# An antibody Fv against a HypC-family chaperone

The target is a bacterial chaperone of the HypC/HybG/HupF family, which helps assemble hydrogenases. The site spans several strands, their adjoining loops and a helix, mixing charged side chains with hydrophobic ones.

Target sequence: MCLALPGRVTAIMGDDPMMRIGKVAFSGVITEVNLCFVPDAKVGDYVLVHAGFAITTLDETAAARTFEYLHQERASTLLPES

Starting Fv: VH: EVQLEQSGAELMKPGASVKISCKATGYSSPFYTIEWIKQRPGHSLEWIGEIDPLLDNTYYNEKVKGKVTFTADASSNTAYMQLSSLTSEDSAVYYCARTKRGDSYWGQGTTLTVSS VL: DIELTQSPATLSVTPGDSVSLSCRASQSIDNDLHWYQQKSHESPRLLIKYTSTLMSGIPSRFSGSGSGTDFTLSINSVETEDFGVYFCQQVTTLPFTFGGGTKLDIK

Folding the sequences together gives this model.
Amino acid sequence: MCLALPGRVTAIMGDDPMMRIGKVAFSGVITEVNLCFVPDAKVGDYVLVHAGFAITTLDETAAARTFEYLHQERASTLLPES
Amino acid sequence: EVQLEQSGAELMKPGASVKISCKATGYSSPFYTIEWIKQRPGHSLEWIGEIDPLLDNTYYNEKVKGKVTFTADASSNTAYMQLSSLTSEDSAVYYCARTKRGDSYWGQGTTLTVSS
Amino acid sequence: DIELTQSPATLSVTPGDSVSLSCRASQSIDNDLHWYQQKSHESPRLLIKYTSTLMSGIPSRFSGSGSGTDFTLSINSVETEDFGVYFCQQVTTLPFTFGGGTKLDIK
């Protein structure tokens, strides 16, 4: 099952809508994400990322709820606590 | 209604450190991103950085790296900015704010005066 | 960093005049520009977001226009409550820099 992850856009690169790449921060990790499905995304926006693509934007409240759900999912199935 | 309440004015000596607080009230949701802005007398606004406690992420303007440290306490909805090794150039009003995506919430400002 | 240049630095007018304030960006920022008003001893107040979207509660005599690198805040028939300093801010690229400000003074 592919998991969609909430992240925050920190930079947007490229003018071409099909080549629009964003740097997206997840808890302590920044990775490049294709933004072609979220043409209205701006730096500072939260996005839901799946398979290297941002699939939608989220407001801060929705991002917080999604992150809490993901954290609970980790706690119930995987406990990576050191 | 969302409000940002900052700690009171500070009078400090050069070389000291100071911590300014910004408490958010009126939110029904968890603590969110807080921005910090500096304004020296007679100067424009300077965006100094932000803290996102949801993703445990900070961004510092290069001009203030090594000068400021952002922290947050989500349980009290309070963000903090610590300034170290104070000089007279740090004398300013400091605002906490939420200005992204058309938000318009600003703290009342905290006046920092650094004098010998 | 994206530099924003505001002009004029000071504008002296009589209530009832119409004015235009300029903000120029060092590179394209699309429409990602905000306008603020700051009165003495107060926090900035957001007037216009994203070039032209007037914030709730801001009088309709305020309007914004422009795109790319050249932006304008217009005030139709200035009122006494409009005096203060106006700042532009770009929000396309971190750090979200501000312009130097335009002071609107009574003549």
């Amino acid at each position: 099952m592919c998991l969609a992850l909430p992240g925050r856009v920190t930079a947007i690169m490229g003018d071409d809508p099909m080549m629009r790449i964003g740097k997206v921060a997840f808890s302590g990790v920044i990775t490049e994400v294709n933004l072609c499905f979220v043409p209205d995304a701006k730096v500072g926006d939260y996005v839901l990322v799946h398979a290297g693509f941002a699939i939608t934007t989220l407001d801060e409240t929705a991002a917080a709820r999604t992150f809490e759900y993901l954290h609970q999912e980790r706690a119930s199935t995987l406990l990576p606590e050191s | 209604e969302v409000q940002l309440e900052q700690s009171g004015a500070e009078l400090m000596k050069p070389g000291a450190s100071v911590k300014i607080s910004c408490k958010a009230t009126g939110y029904s949701s968890p603590f969110y991103t807080i921005e910090w802005i500096k304004q020296r007398p007679g100067h424009s606004l300077e965006w100094i950085g932000e803290i996102d406690p949801l993703l445990d992420n900070t961004y510092y303007n290069e001009k203030v790296k090594g000068k400021v440290t952002f922290t947050a306490d989500a349980s009290s909805n309070t963000a903090y900015m610590q300034l170290s090794s104070l000089t007279s150039e740090d004398s300013a009003v400091y605002y906490c704010a939420r200005t992204k995506r058309g938000d318009s919430y600003w703290g009342q400002g905290t006046t920092l005066t650094v004098s010998s | 960093d994206i530099e924003l240049t505001q002009s004029p630095a000071t504008l002296s007018v009589t209530p009832g005049d119409s004015v235009s304030l300029s903000c120029r960006a060092s590179q394209s920022i699309d429409n990602d520009l905000h306008w603020y008003q700051q009165k003495s001893h107060e926090s900035p107040r957001l007037l216009i977001k994203y070039t032209s979207t007037l914030m709730s509660g801001i009088p309709s005599r305020f309007s914004g226009s422009g795109s790319g690198t050249d932006f304008t805040l217009s005030i139709n028939s200035v009122e006494t409550e409009d005096f203060g300093v106006y700042f532009c801010q770009q929000v396309t690229t971190l750090p979200f820099t501000f312009g130097g400000g335009t002071k609107l003074d009574i003549k």

All structures and effects on binding here come from computer prediction, not laboratory measurement. Binder residues are marked VH or VL and numbered sequentially along each chain. Each step is compared with the baseline, the best design so far.

## The VH loops facing target Arg8 and Glu60

Step 1. Which direction does binding move with tyrosine in place of VH Glu50?

Prediction: upward. The glutamate, in CDR-H2, forms a salt bridge with target Arg8, whereas tyrosine only grazes Arg8 and Thr10. Elsewhere, VH Thr33 gains a hydrogen bond to target Arg8, VL Asn31 gains one to target Lys42, and VH Arg101 settles against target Asp45. The benefit may come from these adjustments more than from the ring itself. This design becomes the baseline.

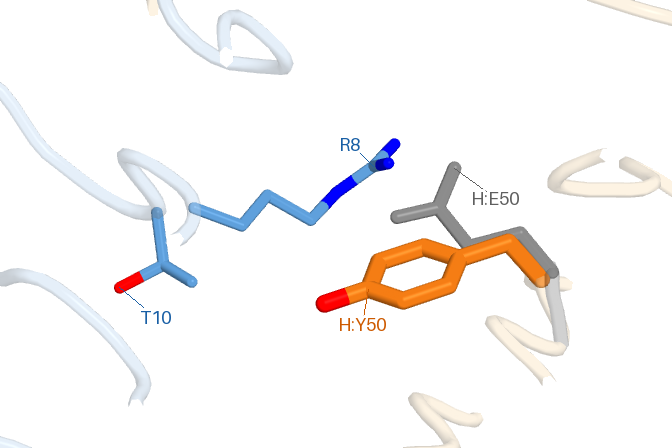
Tyrosine (orange) in place of VH Glu50 (gray), with target Arg8 and Thr10 (blue). Only one of the repeated predictions is pictured each time, with dashes for its possible hydrogen bonds; the description keeps to bonds found in a majority of the models.

Step 2. Is tryptophan in place of VH Asp52 tolerated without loss of affinity?

Prediction: no, much affinity is lost. This CDR-H2 aspartate pairs with target Arg8 and hydrogen-bonds to target Tyr46. With tryptophan, no reliable binding arrangement emerges, plausibly because a bulky, uncharged ring fits this polar spot poorly. Aspartate stays.

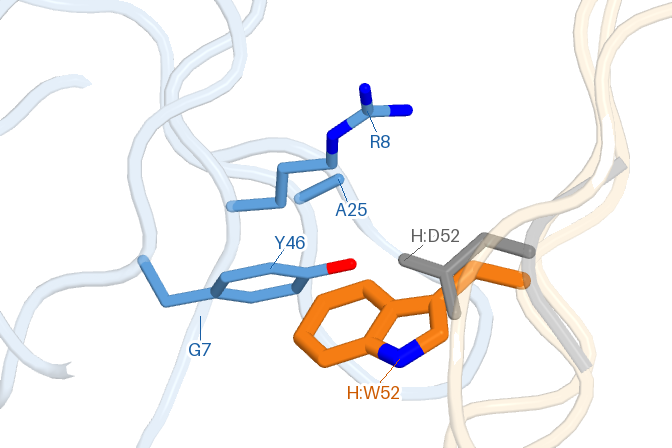
Tryptophan in place of VH Asp52, with target Gly7, Arg8, Ala25 and Tyr46.

Step 3. How, does arginine in place of VH Tyr32 change binding?

Prediction: it leaves binding about as is. The CDR-H1 tyrosine only brushes target Glu60, on the helix. Arginine makes a salt bridge there and a hydrogen bond to target Thr61, while VH Lys100 gains contacts with target Gly44 and Tyr46. The contacts do not explain why this brings no advantage, and the baseline stands.

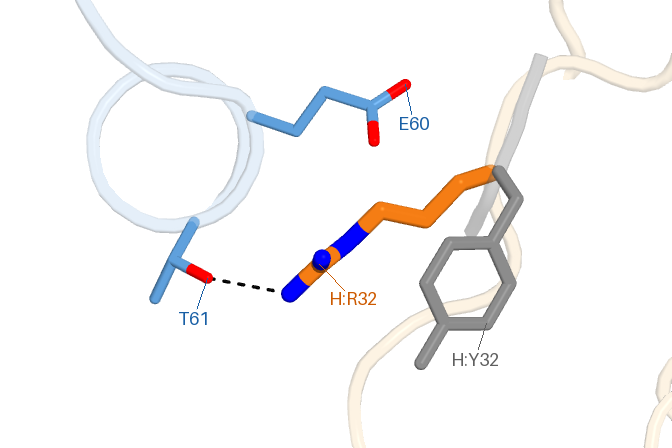
Arginine in place of VH Tyr32, with target Glu60 and Thr61.

Step 4. Could aspartate in place of VH Thr33 boost affinity?

Prediction: no, binding likely stays level. This CDR-H1 position trades hydrogen bonds to target Arg8 and Tyr46 for a salt bridge with Arg8, but the new negative charge also lies near target Glu60. CDR-H2 gains hydrogen bonds to the target backbone, while the contacts gained in step 1 with target Lys42 and Asp45 disappear. Gains and losses may cancel, and threonine stays.

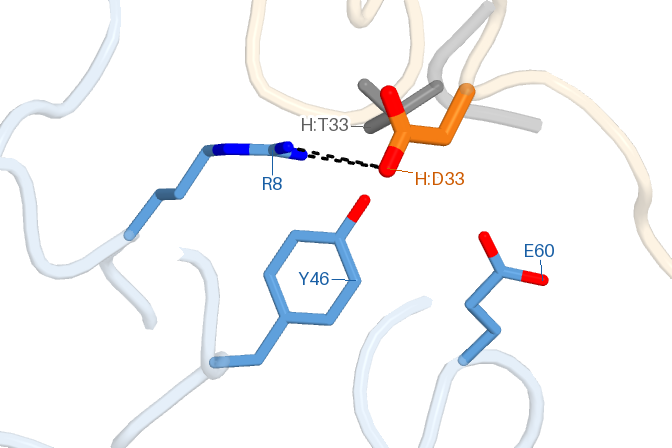
Aspartate in place of VH Thr33, with target Arg8, Tyr46 and Glu60.

Step 5. Do we get a better or a worse binder with threonine in place of VH Pro30, proline in place of VH Tyr32 and serine in place of VL Asp32?

Prediction: a worse binder, with no dependable pose. In the baseline, VH Pro30 makes no lasting contact and VH Tyr32 hardly reaches the target, but VL Asp32, in CDR-L1, forms a salt bridge with target Lys42. Losing that charge could hurt, as could reshaping CDR-H1 by moving a proline. The effects cannot be separated, and all three substitutions are dropped.

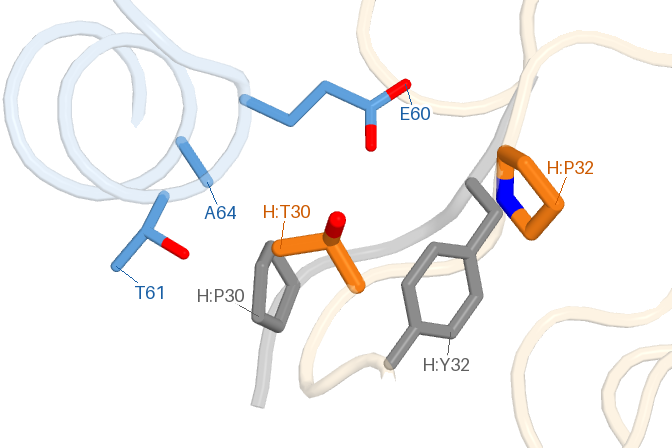
Threonine in place of VH Pro30 and proline in place of VH Tyr32, with target Glu60, Thr61 and Ala64.

## CDR-H2 and CDR-H3

Step 6. Which way does binding move with glutamate in place of VH Asp52?

Prediction: nowhere; it stays roughly flat. The longer acid keeps the hydrogen bond to target Tyr46 and rests against Tyr46 and Arg8, though without the salt bridge. Neighbouring CDR-H2 residues pick up contacts with target Ala25 and Ser27. Taken with step 2, this suggests that modest size and polarity matter more here than the salt bridge itself. The baseline is unchanged.

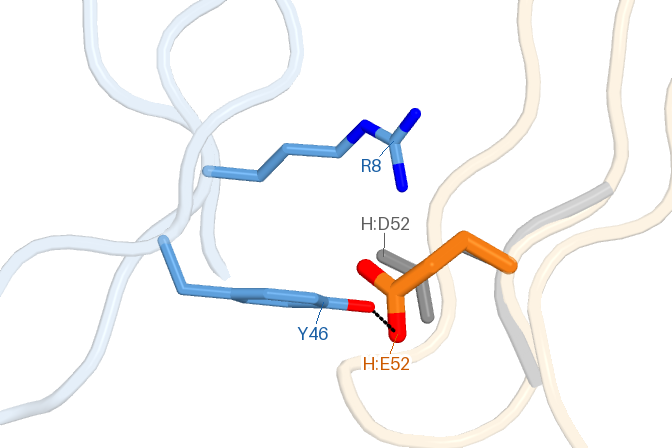
Glutamate in place of VH Asp52, with target Arg8 and Tyr46.

Step 7. Are leucine in place of VH Pro30, aspartate in place of VH Leu55 and serine in place of VL Thr92 tolerated together?

Prediction: no, affinity is lost, and the Fv cannot be placed with confidence. Of the original residues, only VH Leu55 makes substantial contact, lying against target Arg8, Tyr46 and Phe67. A charge on that partly aromatic surface is a reasonable suspect, though this step does not isolate it. None is kept.

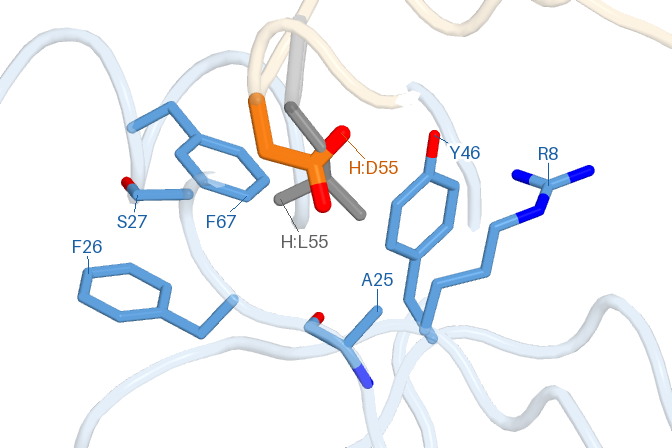
Aspartate in place of VH Leu55, with target residues including Arg8, Tyr46 and Phe67.

Step 8. What does lysine in place of VH Arg101 do to binding?

Prediction: it leaves binding much the same. The CDR-H3 arginine lies against target Asp45 and forms a salt bridge with it, whereas lysine merely skims target Thr57. That bridge therefore seems dispensable in this baseline, although arginine is retained.

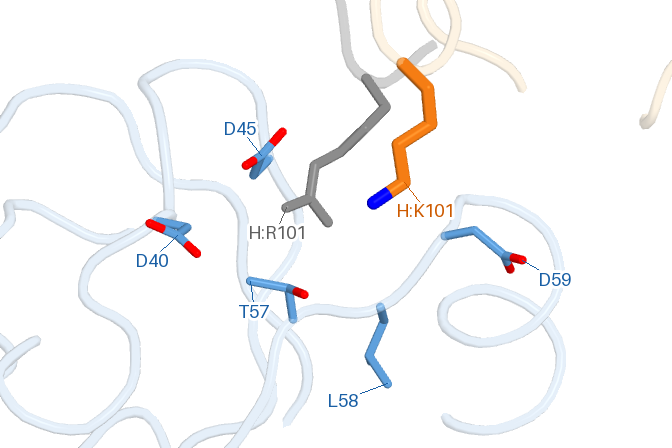
Lysine in place of VH Arg101, with target residues including Asp45 and Thr57.

Step 9. Could glutamate in place of VH Leu55 strengthen binding?

Prediction: no, it likely weakens binding greatly. Leucine covers target Arg8, Tyr46 and Phe67, and with glutamate no trustworthy pose is found. Despite the nearby positive charge, this patch appears to need a hydrophobic partner, which also fits step 7. Leucine stays.

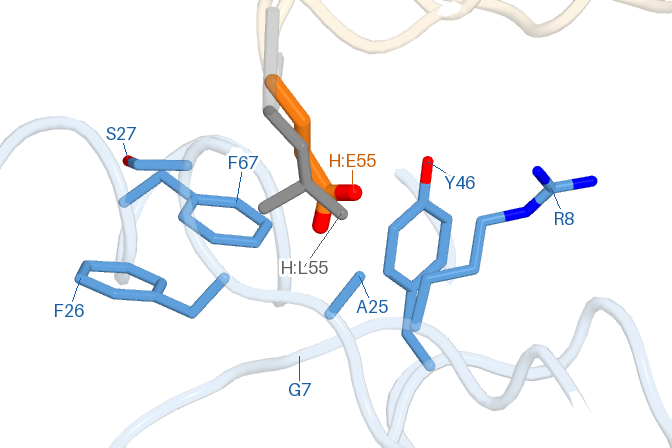
Glutamate in place of VH Leu55, with target residues including Arg8, Tyr46 and Phe67.

Step 10. Would you expect a better or a worse binder with histidine in place of VH Tyr50, tryptophan in place of VH Asp52 and proline in place of VH Arg98?

Prediction: a far worse binder, whose placement is uncertain. The tyrosine makes only light contact, but the aspartate holds target Arg8 and Tyr46, and the CDR-H3 arginine pairs with target Glu60. Tryptophan alone is very damaging in step 2, so we learn little about the other two substitutions. The baseline stands.

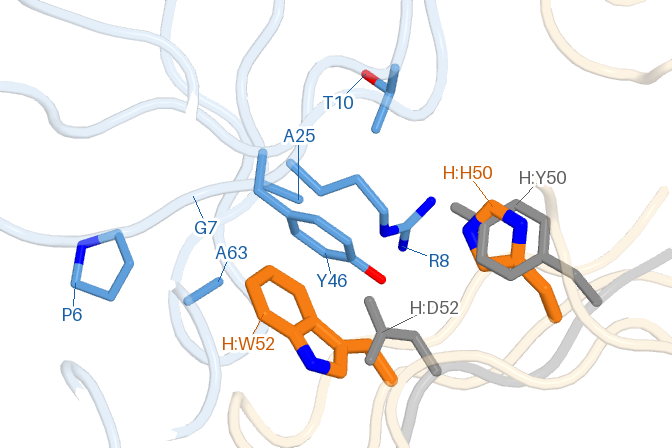
Histidine in place of VH Tyr50 and tryptophan in place of VH Asp52, with target residues including Arg8, Thr10 and Tyr46.

## The VL loops and their VH neighbours

Step 11. Which direction does binding move with valine in place of VH Thr33, glutamate in place of VH Tyr50 and serine in place of VL Val91?

Prediction: upward. VH Val33 sits against target Arg8 without threonine's hydrogen bonds. The restored VH Glu50 regains its salt bridge to Arg8, while VH Asp52 loses its own. VL Ser91, like the valine before it, scarcely meets target Val43.

Further along CDR-L3, however, VL Thr92 and Leu94 now make backbone-to-backbone hydrogen bonds with target Ile12 and Thr10 respectively, and VL Thr93 rests on target Ala11. This pairing along a strand may explain the gain, but no single substitution can take the credit. All three enter the baseline, undoing step 1.

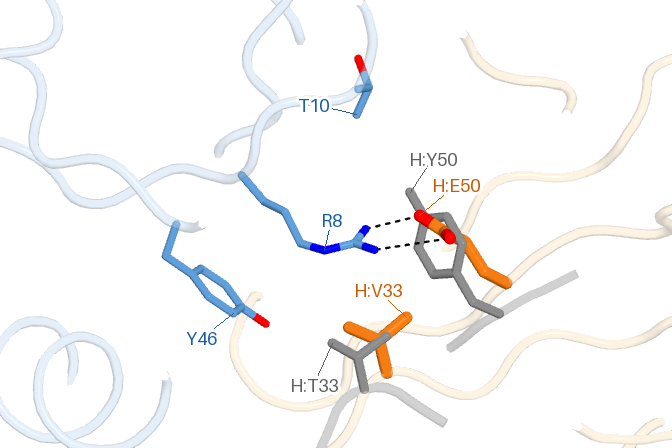
Valine in place of VH Thr33 and glutamate in place of VH Tyr50, with target Arg8, Thr10 and Tyr46.

Step 12. Is arginine in place of VL Tyr50 tolerated without loss of affinity?

Prediction: no, affinity falls. The CDR-L2 tyrosine lies against target Lys42, whereas arginine finds no stable partner, perhaps because the two positive charges repel. VH Asp52 recovers its salt bridge and VL Asp32 presses against Lys42, but the new CDR-L3 contacts along the strand vanish. Tyrosine stays.

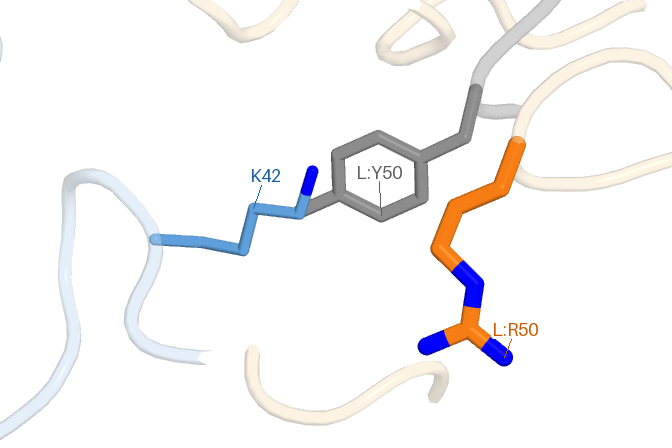
Arginine in place of VL Tyr50, with target Lys42.

Step 13. How does alanine in place of VL Ser91 change binding?

Prediction: it erodes binding. Both side chains only graze target Val43, yet with alanine the backbone hydrogen bond between VL Leu94 and target Thr10 is lost. The serine hydroxyl may help indirectly, by shaping the loop. Serine is retained.

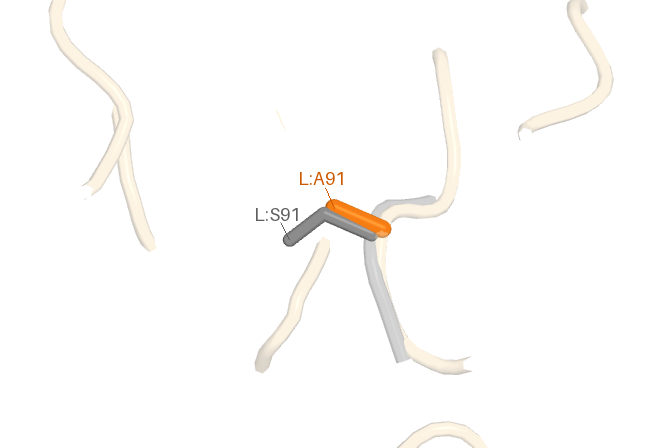
Alanine in place of VL Ser91, with no target residue near enough to be drawn.

Step 14. Could isoleucine in place of VL Thr92 boost affinity?

Prediction: yes, it likely does. The backbone hydrogen bond to target Ile12 survives, and the new side chain also nestles against that residue. Isoleucine is beta-branched like threonine, so it plausibly preserves the backbone shape while adding hydrophobic contact. It joins the baseline.

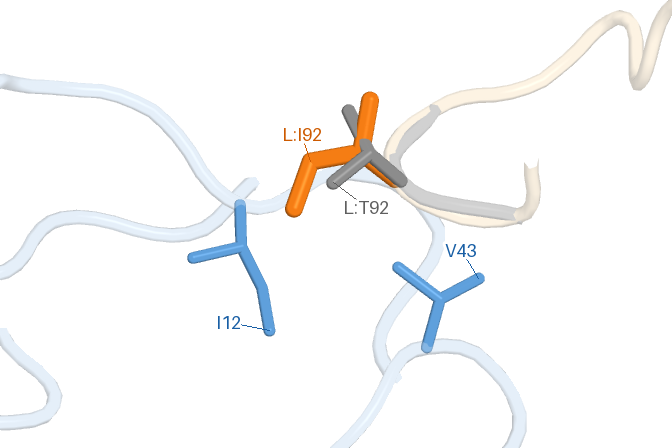
Isoleucine in place of VL Thr92, with target Ile12 and Val43.

Step 15. Is the binder better or worse with glycine in place of VH Asp56, lysine in place of VH Arg101 and valine in place of VL Ser91?

Prediction: far worse. VH position 56 has no persistent contact either way. The lysine keeps the salt bridge to target Asp45 but loses arginine's close fit against Lys42 and Asp45. Valine, like serine, hardly touches target Val43, yet VL Ile92 loses its packing against target Ile12 and VL Leu94 its hydrogen bond to target Thr10. That echoes step 13, although the VH substitutions may contribute. None is kept.

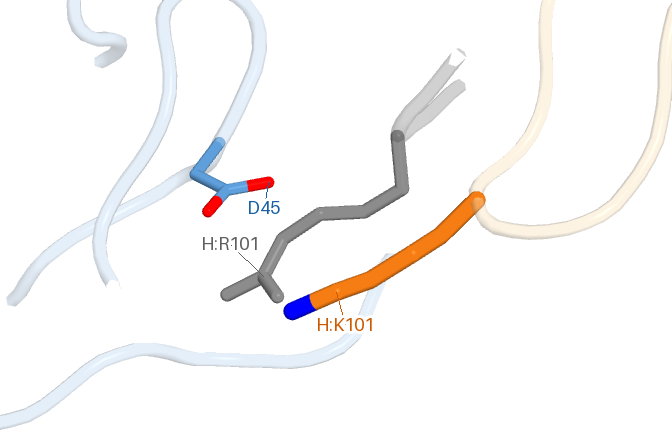
Lysine in place of VH Arg101, with the old binder laid onto the new pose beside target Asp45.

## The interface as a whole

The best design comes from step 14, with valine in place of VH Thr33, serine in place of VL Val91 and isoleucine in place of VL Thr92. It is predicted to bind far better than the starting Fv, with moderate confidence in the modelled interface.

Final Fv: VH: EVQLEQSGAELMKPGASVKISCKATGYSSPFYVIEWIKQRPGHSLEWIGEIDPLLDNTYYNEKVKGKVTFTADASSNTAYMQLSSLTSEDSAVYYCARTKRGDSYWGQGTTLTVSS VL: DIELTQSPATLSVTPGDSVSLSCRASQSIDNDLHWYQQKSHESPRLLIKYTSTLMSGIPSRFSGSGSGTDFTLSINSVETEDFGVYFCQQSITLPFTFGGGTKLDIK

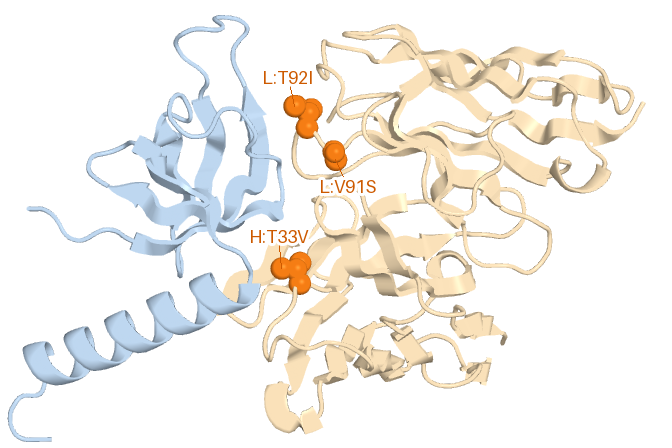
The final complex, with the target pale blue, the binder pale orange and the side chains that differ from the start as orange spheres.

What, then, does this target want? The predictions favor hydrophobic side chains over target Tyr46 and Phe67, supplied by VH Leu54 and Leu55. Beside target Arg8, they favor an acid at VH position 52, while position 50 accepts glutamate or tyrosine depending on its surroundings. In the final model, both acids form salt bridges with Arg8.

Target Lys42 is met by an acid and an aromatic ring, VL Asp32 and Tyr50. VH Arg98 and Arg101 pair with target Glu60 and Asp45, though the first is never tested alone and the second appears replaceable by lysine in one setting. Along target Thr10 to Ile12, the predictions favor backbone pairing with CDR-L3, with a small polar serine at VL position 91 and a hydrophobic isoleucine at 92.

They argue against a bulky ring at VH position 52, an acid at VH position 55, arginine at VL position 50 and loss of the hydroxyl at VL position 91.